# Editing a nanobody against a DUF3024 domain-containing protein from Saprospirales

Target sequence: MKSKDIQKGTTPEQAHELLYKYHEFIRPPEEIRNKLDIGYSFDGRYIEFFEIRPDWTDKTIIRHHPYAKIRYVKAHGVWRLFWRRASGKWETYKPFPESSDLGDLLEVIDEDSYGCFKG

Starting nanobody, numbered sequentially along the chain: EVQLVESGGGLVQPGGSLRLSCTASGMIFNILAMGWYRQAPGNQRELAATITRKGSKYYADSVKGRFTISRDKNTVYLQMNSLKPEDTAVYYCHLWVGISPGSPAEYWGQGTQVTVSS

The predicted pose of the binder on its target:
Amino acid sequence: MKSKDIQKGTTPEQAHELLYKYHEFIRPPEEIRNKLDIGYSFDGRYIEFFEIRPDWTDKTIIRHHPYAKIRYVKAHGVWRLFWRRASGKWETYKPFPESSDLGDLLEVIDEDSYGCFKG
Amino acid sequence: EVQLVESGGGLVQPGGSLRLSCTASGMIFNILAMGWYRQAPGNQRELAATITRKGSKYYADSVKGRFTISRDKNTVYLQMNSLKPEDTAVYYCHLWVGISPGSPAEYWGQGTQVTVSS
């Protein structure tokens, strides 16, 4: 077995299933989803997580509030983690900026309960 | 307020070892991560290693396998083995502190010199 033949970390192809399972795990109970839900998008390169809530003044409008973004960097085989400041700007998550294992970043998002991601 | 006290730097030959420590004191709540950045002359400050509150560890590729980060309460340690001249830098202790969602605070130590020279 050659070192180049050993798959390291999470590939974008593998990420689809991991994200599906992760989303099932973090999603609120069905009965409260009309007030608060969690969604994500993944285009093969960028993952974005967001809270889903009705607009406070017009409840026919559904708002997405992004709180985490993860970018796959193919050249290095790593995923990079970003957080969203109150200003709306995206910044690198300095304490744990990247991992080849996508699951590591999902764990980091979950444990940052009073910091950079949804609280 | 918050104080960071770093120690353990010095001069060492290639292949040697050093152990850095950094203790955070003062009114500190919710330290989400502690870590070490380093800056060689003429370069930008770069992340070397971090450890989160739950114990997850990150290492830059340049130090992975040679450096080990650990944490005991408000003290973070960096065990540096198999040191190379390229590791010569000022090493800065760094805290990532949760205040409120979207508003983390960062605190930096004054830095400790590590010199690897034959």

All structures and changes in binding described here were predicted by a model, and none was measured.

## R53F + G102N

The first variant replaced the binder's R53 in CDR2 with phenylalanine and G102 in CDR3 with asparagine. Neither had known partners, because the model could not place the starting nanobody reliably. The pair was predicted to be damaging. Placement stayed uncertain, and the effects of losing a charge and losing a flexible glycine could not be separated.

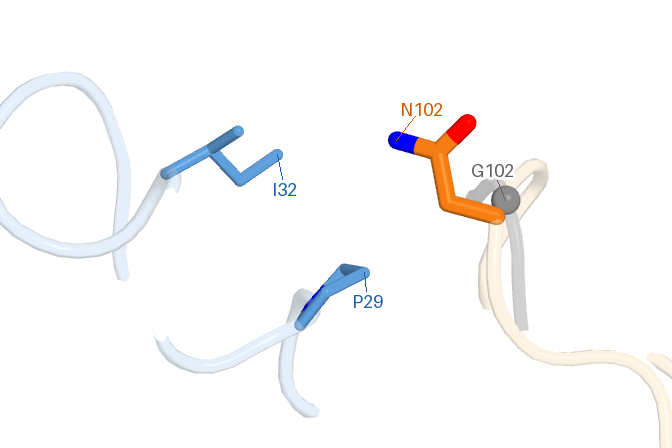
G102N near target P29 and I32, with the old binder laid onto the new pose (old side chain gray, new one orange, target residues blue). Here and below, any dashes link polar atoms that lie close in one sampled model; only those that persist from model to model count as bonds in the text.

## P104M

The binder's P104, in CDR3, likewise had no dependable contacts when it was changed to the longer, more flexible methionine. Predicted affinity was lower than for the starting design. No trustworthy interface emerged to explain why.

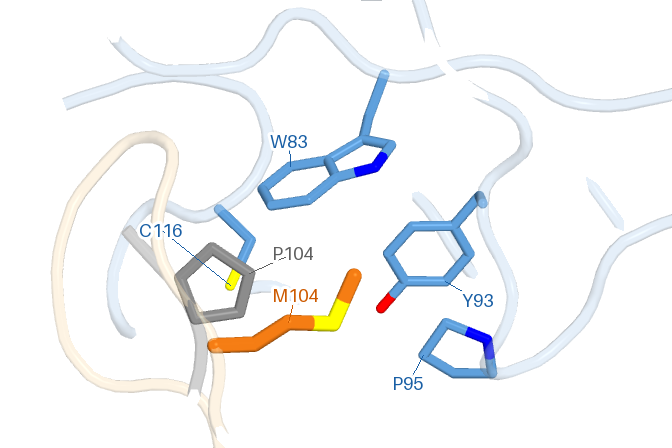
P104M with target W83, Y93, P95 and C116.

## S100W + E106Q

These CDR3 edits put a large aromatic ring at binder S100 and removed the charge of E106, both residues with unknown partners. By the model, this variant was less likely to bind. Its position was still unresolved, and neither edit could be singled out.

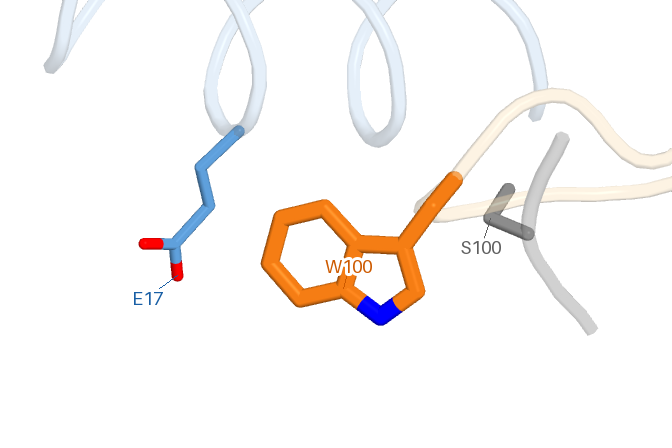
S100W near target E17, with the old binder laid onto the new pose.

## T50D

Aspartate brought a negative charge to binder T50, a CDR2 residue with no established contacts. The edit was predicted to be damaging. Without a credible complex, the cause remained open.

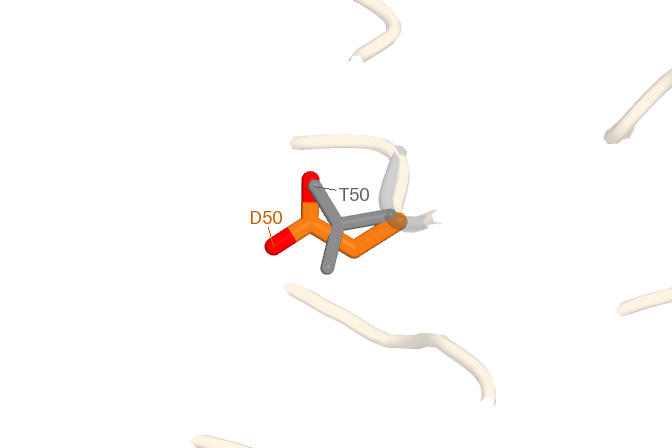
T50D, with the old binder laid onto the new pose and no target residue close enough to draw.

## T50F

The same threonine was next exchanged for bulky, nonpolar phenylalanine. Predicted affinity again fell below that of the start. The binder remained unplaced, although the two results hinted that this position accepted neither negative charge nor bulk easily.

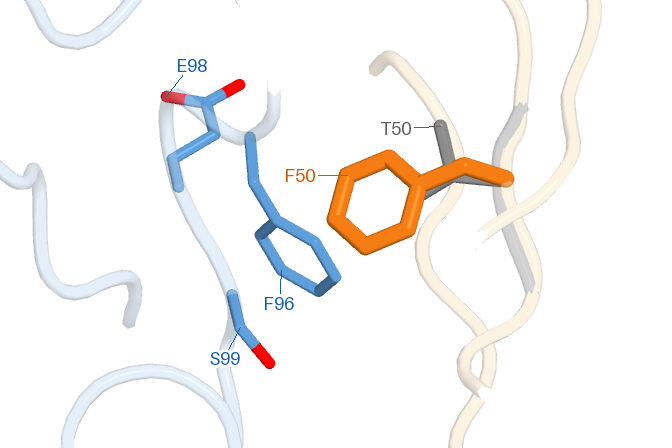
T50F near target F96, E98 and S99, with the old binder laid onto the new pose.

## A33Y

In CDR1, the binder's small A33, whose partners were also unknown, became tyrosine. The model rated this variant less likely to bind. It gave no reliable contacts to account for that, and the starting design remained the incumbent.

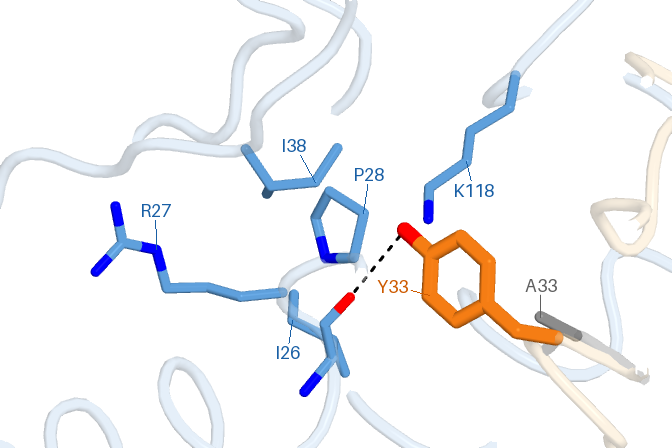
A33Y near target I26, R27, P28, I38 and K118, with the old binder laid onto the new pose.

## S56R

The binder's S56, a short polar CDR2 residue with no assignable contacts, was changed to arginine. This was predicted to be advantageous, and the variant became the incumbent.

The model now settled on a pose. R56 lay against target F96 and formed salt bridges with E107 and E111, which sit one turn apart on a helix. Arginine probably suited the spot because its long stem could rest on the aromatic ring while its charged tip reached the acids, something serine could not do.

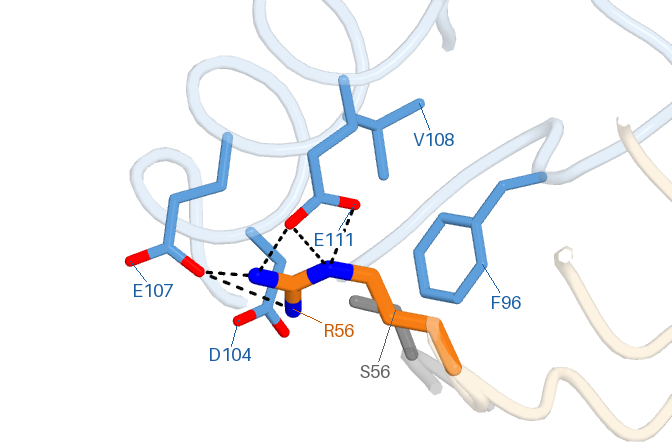
S56R with target F96, D104, E107, V108 and E111.

## W96F

The binder's CDR3 residue W96 contacted target W83, Y93, K94, P95 and C116. Replacing it with phenylalanine gave higher predicted affinity, and the edit was carried forward.

The smaller ring kept only target P95 and C116, while binder T52 gained contact with P95. A shorter list of partners was thus no penalty here. Perhaps phenylalanine let the neighbouring CDR2 settle closer to the target loop, though the contacts did not establish this.

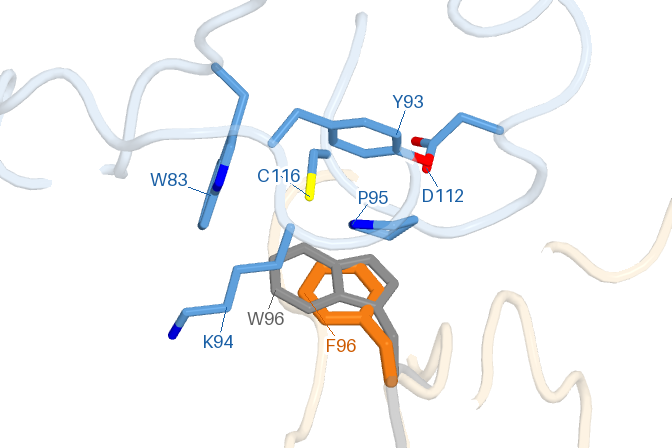
W96F with target W83, Y93, K94, P95, D112 and C116.

## K57A

The binder's K57, in CDR2, only grazed target F96. Trimming it to alanine was predicted to be tolerated, with no clear gain, so the incumbent stayed.

A57 grazed the same residue, and binder F96 picked up target K94. The lysine apparently contributed little. Unlike its neighbour at 56, it had formed no salt bridge, suggesting that positive charge mattered where it could reach an acid.

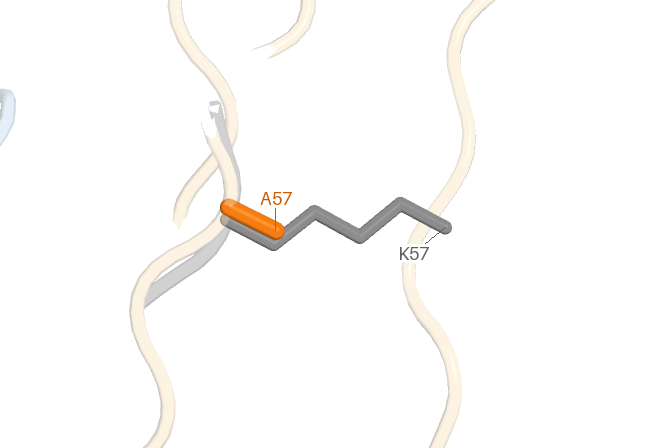
K57A, with no target residue close enough to draw.

## P104Y

In the incumbent, binder P104 rested against target W83 and C116. With tyrosine there, the design was far less likely to bind, by the model.

Y104 contacted target W83 and R85 and hydrogen-bonded to E91. Binder G102 also gained a backbone hydrogen bond with target A86, and binder F96 reached K94. However, binder F96 left target C116, and the hydrogen bonds from binder N30 to the target S113 backbone and between the backbones of binder I99 and target Y114 disappeared. The large ring may have displaced CDR3 from that target loop, at a cost its new contacts could not repay.

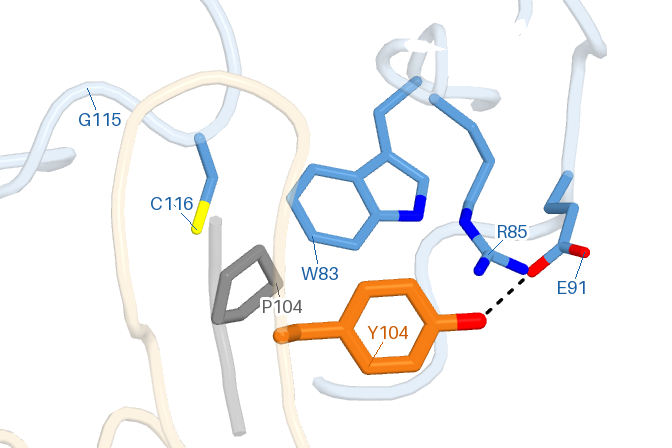
P104Y with target W83, R85, E91, G115 and C116.

## L32K

The binder's L32, in CDR1, made only marginal contact with target D112, S113 and G115. Lysine in its place was predicted to be damaging.

K32 did form a salt bridge with target D112 and touched C116, but the pose shifted. Binder F96 and I99 gained target W83, and binder R56 gained V108. Meanwhile R56 lost a salt bridge it had been making with target D104, binder T52 lost target F96, and binder N30 lost its hydrogen bond to S113. The new charge pair seemingly came at the price of a poorer overall fit.

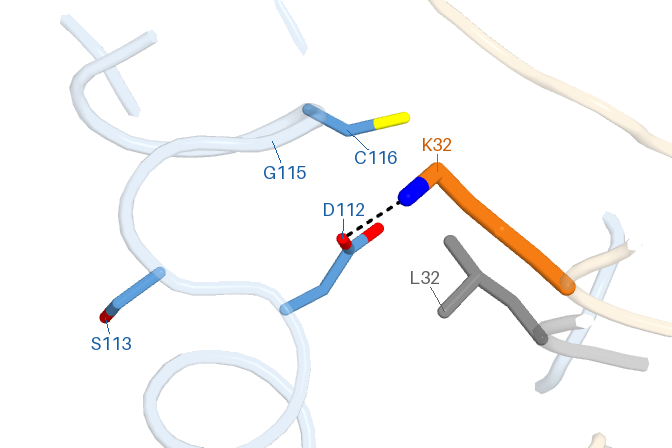
L32K with target D112, S113, G115 and C116.

## T50F in the S56R + W96F background

Phenylalanine was tried again at binder position 50, where threonine could now be seen hydrogen-bonding to the backbone of target P95. Predicted affinity was much lower, and the model could no longer place the binder with confidence.

Phenylalanine has no hydroxyl for that bond and needs much more room. The earlier aspartate result fitted the same reading, since a carboxylate would be a poor substitute for a hydroxyl donating to a backbone carbonyl.

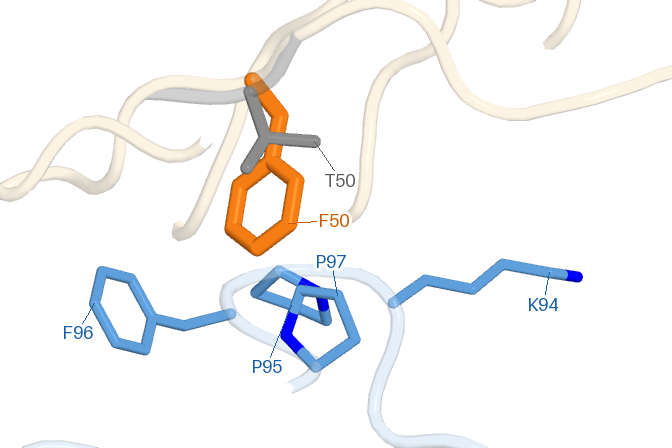
T50F with target K94, P95, F96 and P97, the variant laid onto the earlier design's pose.

## R56K

The binder's R56 lay against target F96 and E107 and formed salt bridges with D104, E107 and E111. Swapping it for lysine left predicted affinity about the same, and arginine was retained.

K56 contacted target F96 and V108 and kept the bridges to D104 and E107, but not E111. Binder T52 lost target P95. Together with the gain over serine, this suggested that the site wanted a long, positive side chain and was flexible about which one.

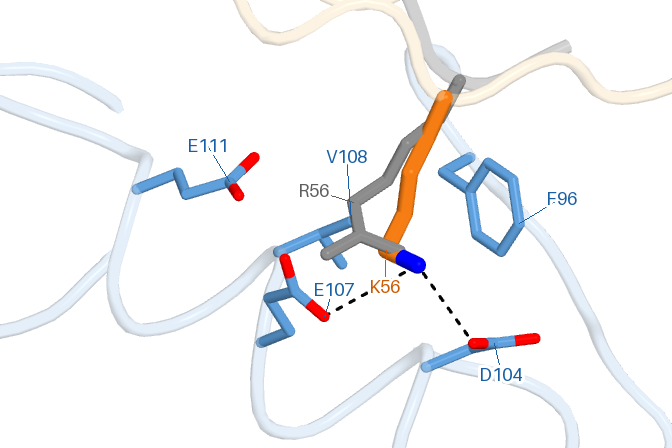
R56K with target F96, D104, E107, V108 and E111.

## Y58R + S100G

The binder's Y58, in CDR2, covered target F96, P97 and E98 and hydrogen-bonded to E98, whereas binder S100, in CDR3, just brushed Y114 and G115. Changing them to arginine and glycine was predicted to be severely damaging.

The reliable pose was lost. Removing the tyrosine was the more obvious suspect, given how well a flat ring suits an aromatic and proline surface. But glycine could also have loosened CDR3, and neither edit was tested alone.

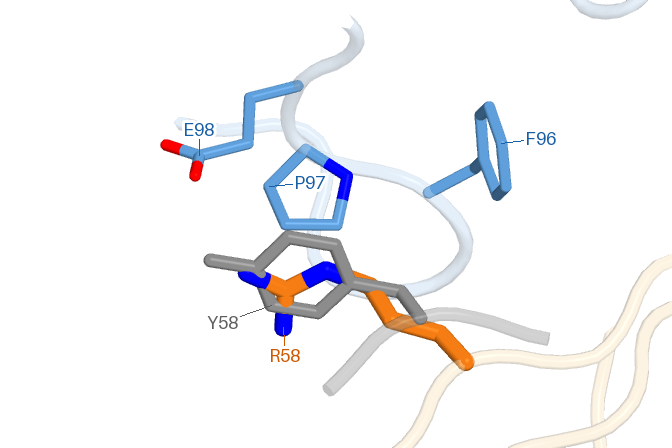
Y58R with target F96, P97 and E98.

## P104A

Binder P104, still against target W83 and C116, was this time changed to alanine. The model judged the variant more likely to bind, making it the new incumbent.

A104 kept target W83 and formed a hydrogen bond to R85 through its backbone. Binder F96 gained target W83 and K94, and binder N30 moved its hydrogen bond from the backbone of target S113 to that of Y114. Backbone bonds from binder I99 to target Y114 and from binder G102 to target G115 were lost.

Removing the proline ring frees the backbone amide and relaxes the loop, which may have helped. Methionine and tyrosine would do that too, yet both had fared worse, so small size was probably important. Tyrosine had also broken the I99 bond, so that loss alone was unlikely to explain its result.

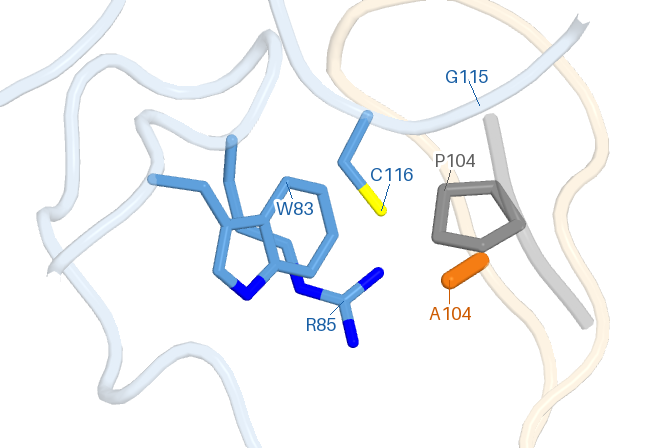
P104A with target W83, R85, G115 and C116.

## A33S

The binder's A33, in CDR1, sat against target P95. Adding a hydroxyl to make serine was predicted to be tolerated, and the incumbent was unchanged.

S33 kept the P95 contact, while binder N30 lost its hydrogen bond to target Y114 and binder P101 lost contact with target K118. Given the earlier tyrosine result, this position seemed to suit small residues, with no evident benefit from the hydroxyl.

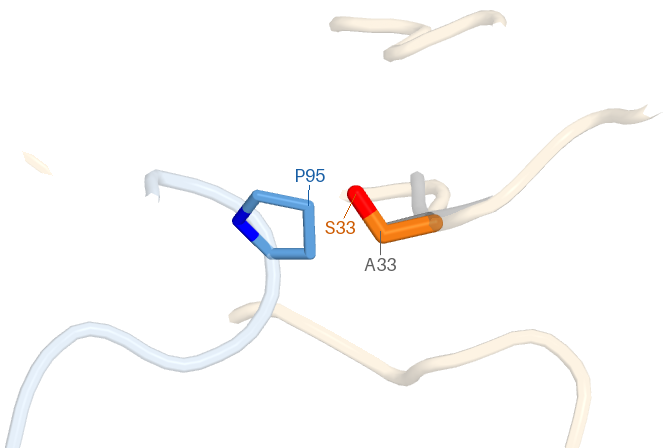
A33S with target P95.

## A33S + G98L

This variant combined serine at binder A33, which touched target P95, with leucine at binder G98, a CDR3 residue that skimmed target Y114. Predicted affinity was higher, and both edits were kept.

S33 stayed on target P95, and L98 rested against target G115. Binder R53 gained a salt bridge with target D112, binder R56 reached V108, and binder G102 recovered its backbone bond with G115. The N30 and P101 contacts lost with A33S alone were lost again, as was the contact of binder F96 with target C116.

Because A33S alone had been neutral, G98L probably drove the gain, though it was never tested without the serine. Leucine may have filled space over the target glycine and steadied CDR3.

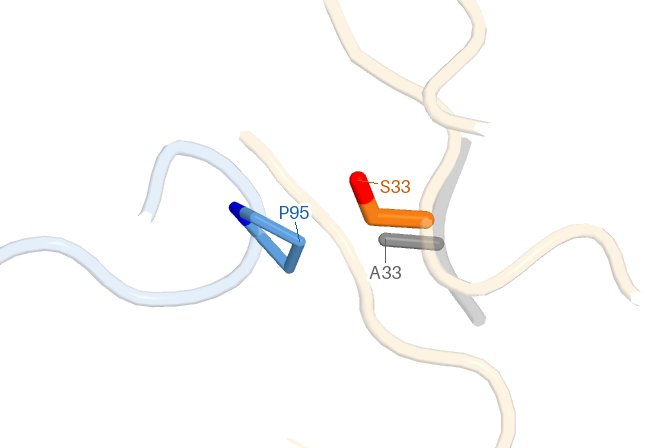
A33S, one of the two edits, with target P95.

## The resulting design

The best design overall carried A33S + S56R + W96F + G98L + P104A. By the model it was far more likely to bind than the start, and its interface was predicted with confidence.

Final sequence: EVQLVESGGGLVQPGGSLRLSCTASGMIFNILSMGWYRQAPGNQRELAATITRKGRKYYADSVKGRFTISRDKNTVYLQMNSLKPEDTAVYYCHLFVLISPGSAAEYWGQGTQVTVSS

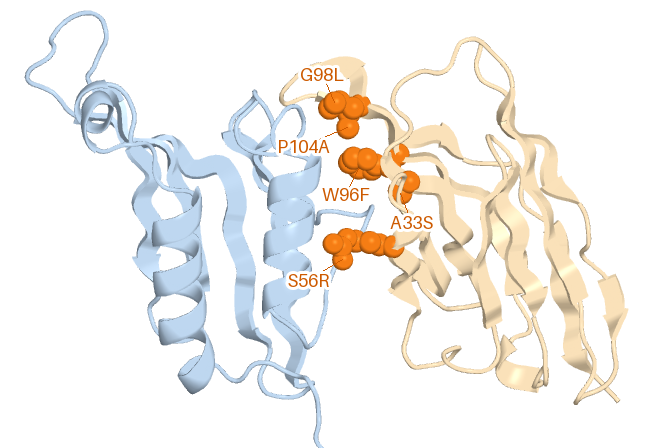
The whole final complex, with the target pale blue, the binder pale orange and the side chains that differ from the start as orange spheres.

## What this target wants from a binder

The predictions favored a long, positive side chain at binder position 56, either arginine or lysine, facing the acidic helix that bears target D104, E107 and E111. Binder R53 and K54 extended this contact to target D112 and E111.

The target loop from K94 to E98 was the other main anchor. Here the predictions favored keeping the hydroxyl of binder T50 against the P95 backbone, a small residue at binder 33, and phenylalanine over tryptophan at binder 96. Binder Y58 also looked worth preserving, although its replacement was only tested in a pair.

In CDR3, they favored alanine at binder 104 beside target W83 and R85, and probably leucine at binder 98 over target G115. Binder G102 made backbone bonds to target A86 and G115, and binder E106 paired with target K94, but neither role was tested in isolation.

The model disfavored bulk at binder 33, 50 and 104, aspartate at 50, and lysine at 32, where a new salt bridge came with a shifted pose and lower predicted affinity.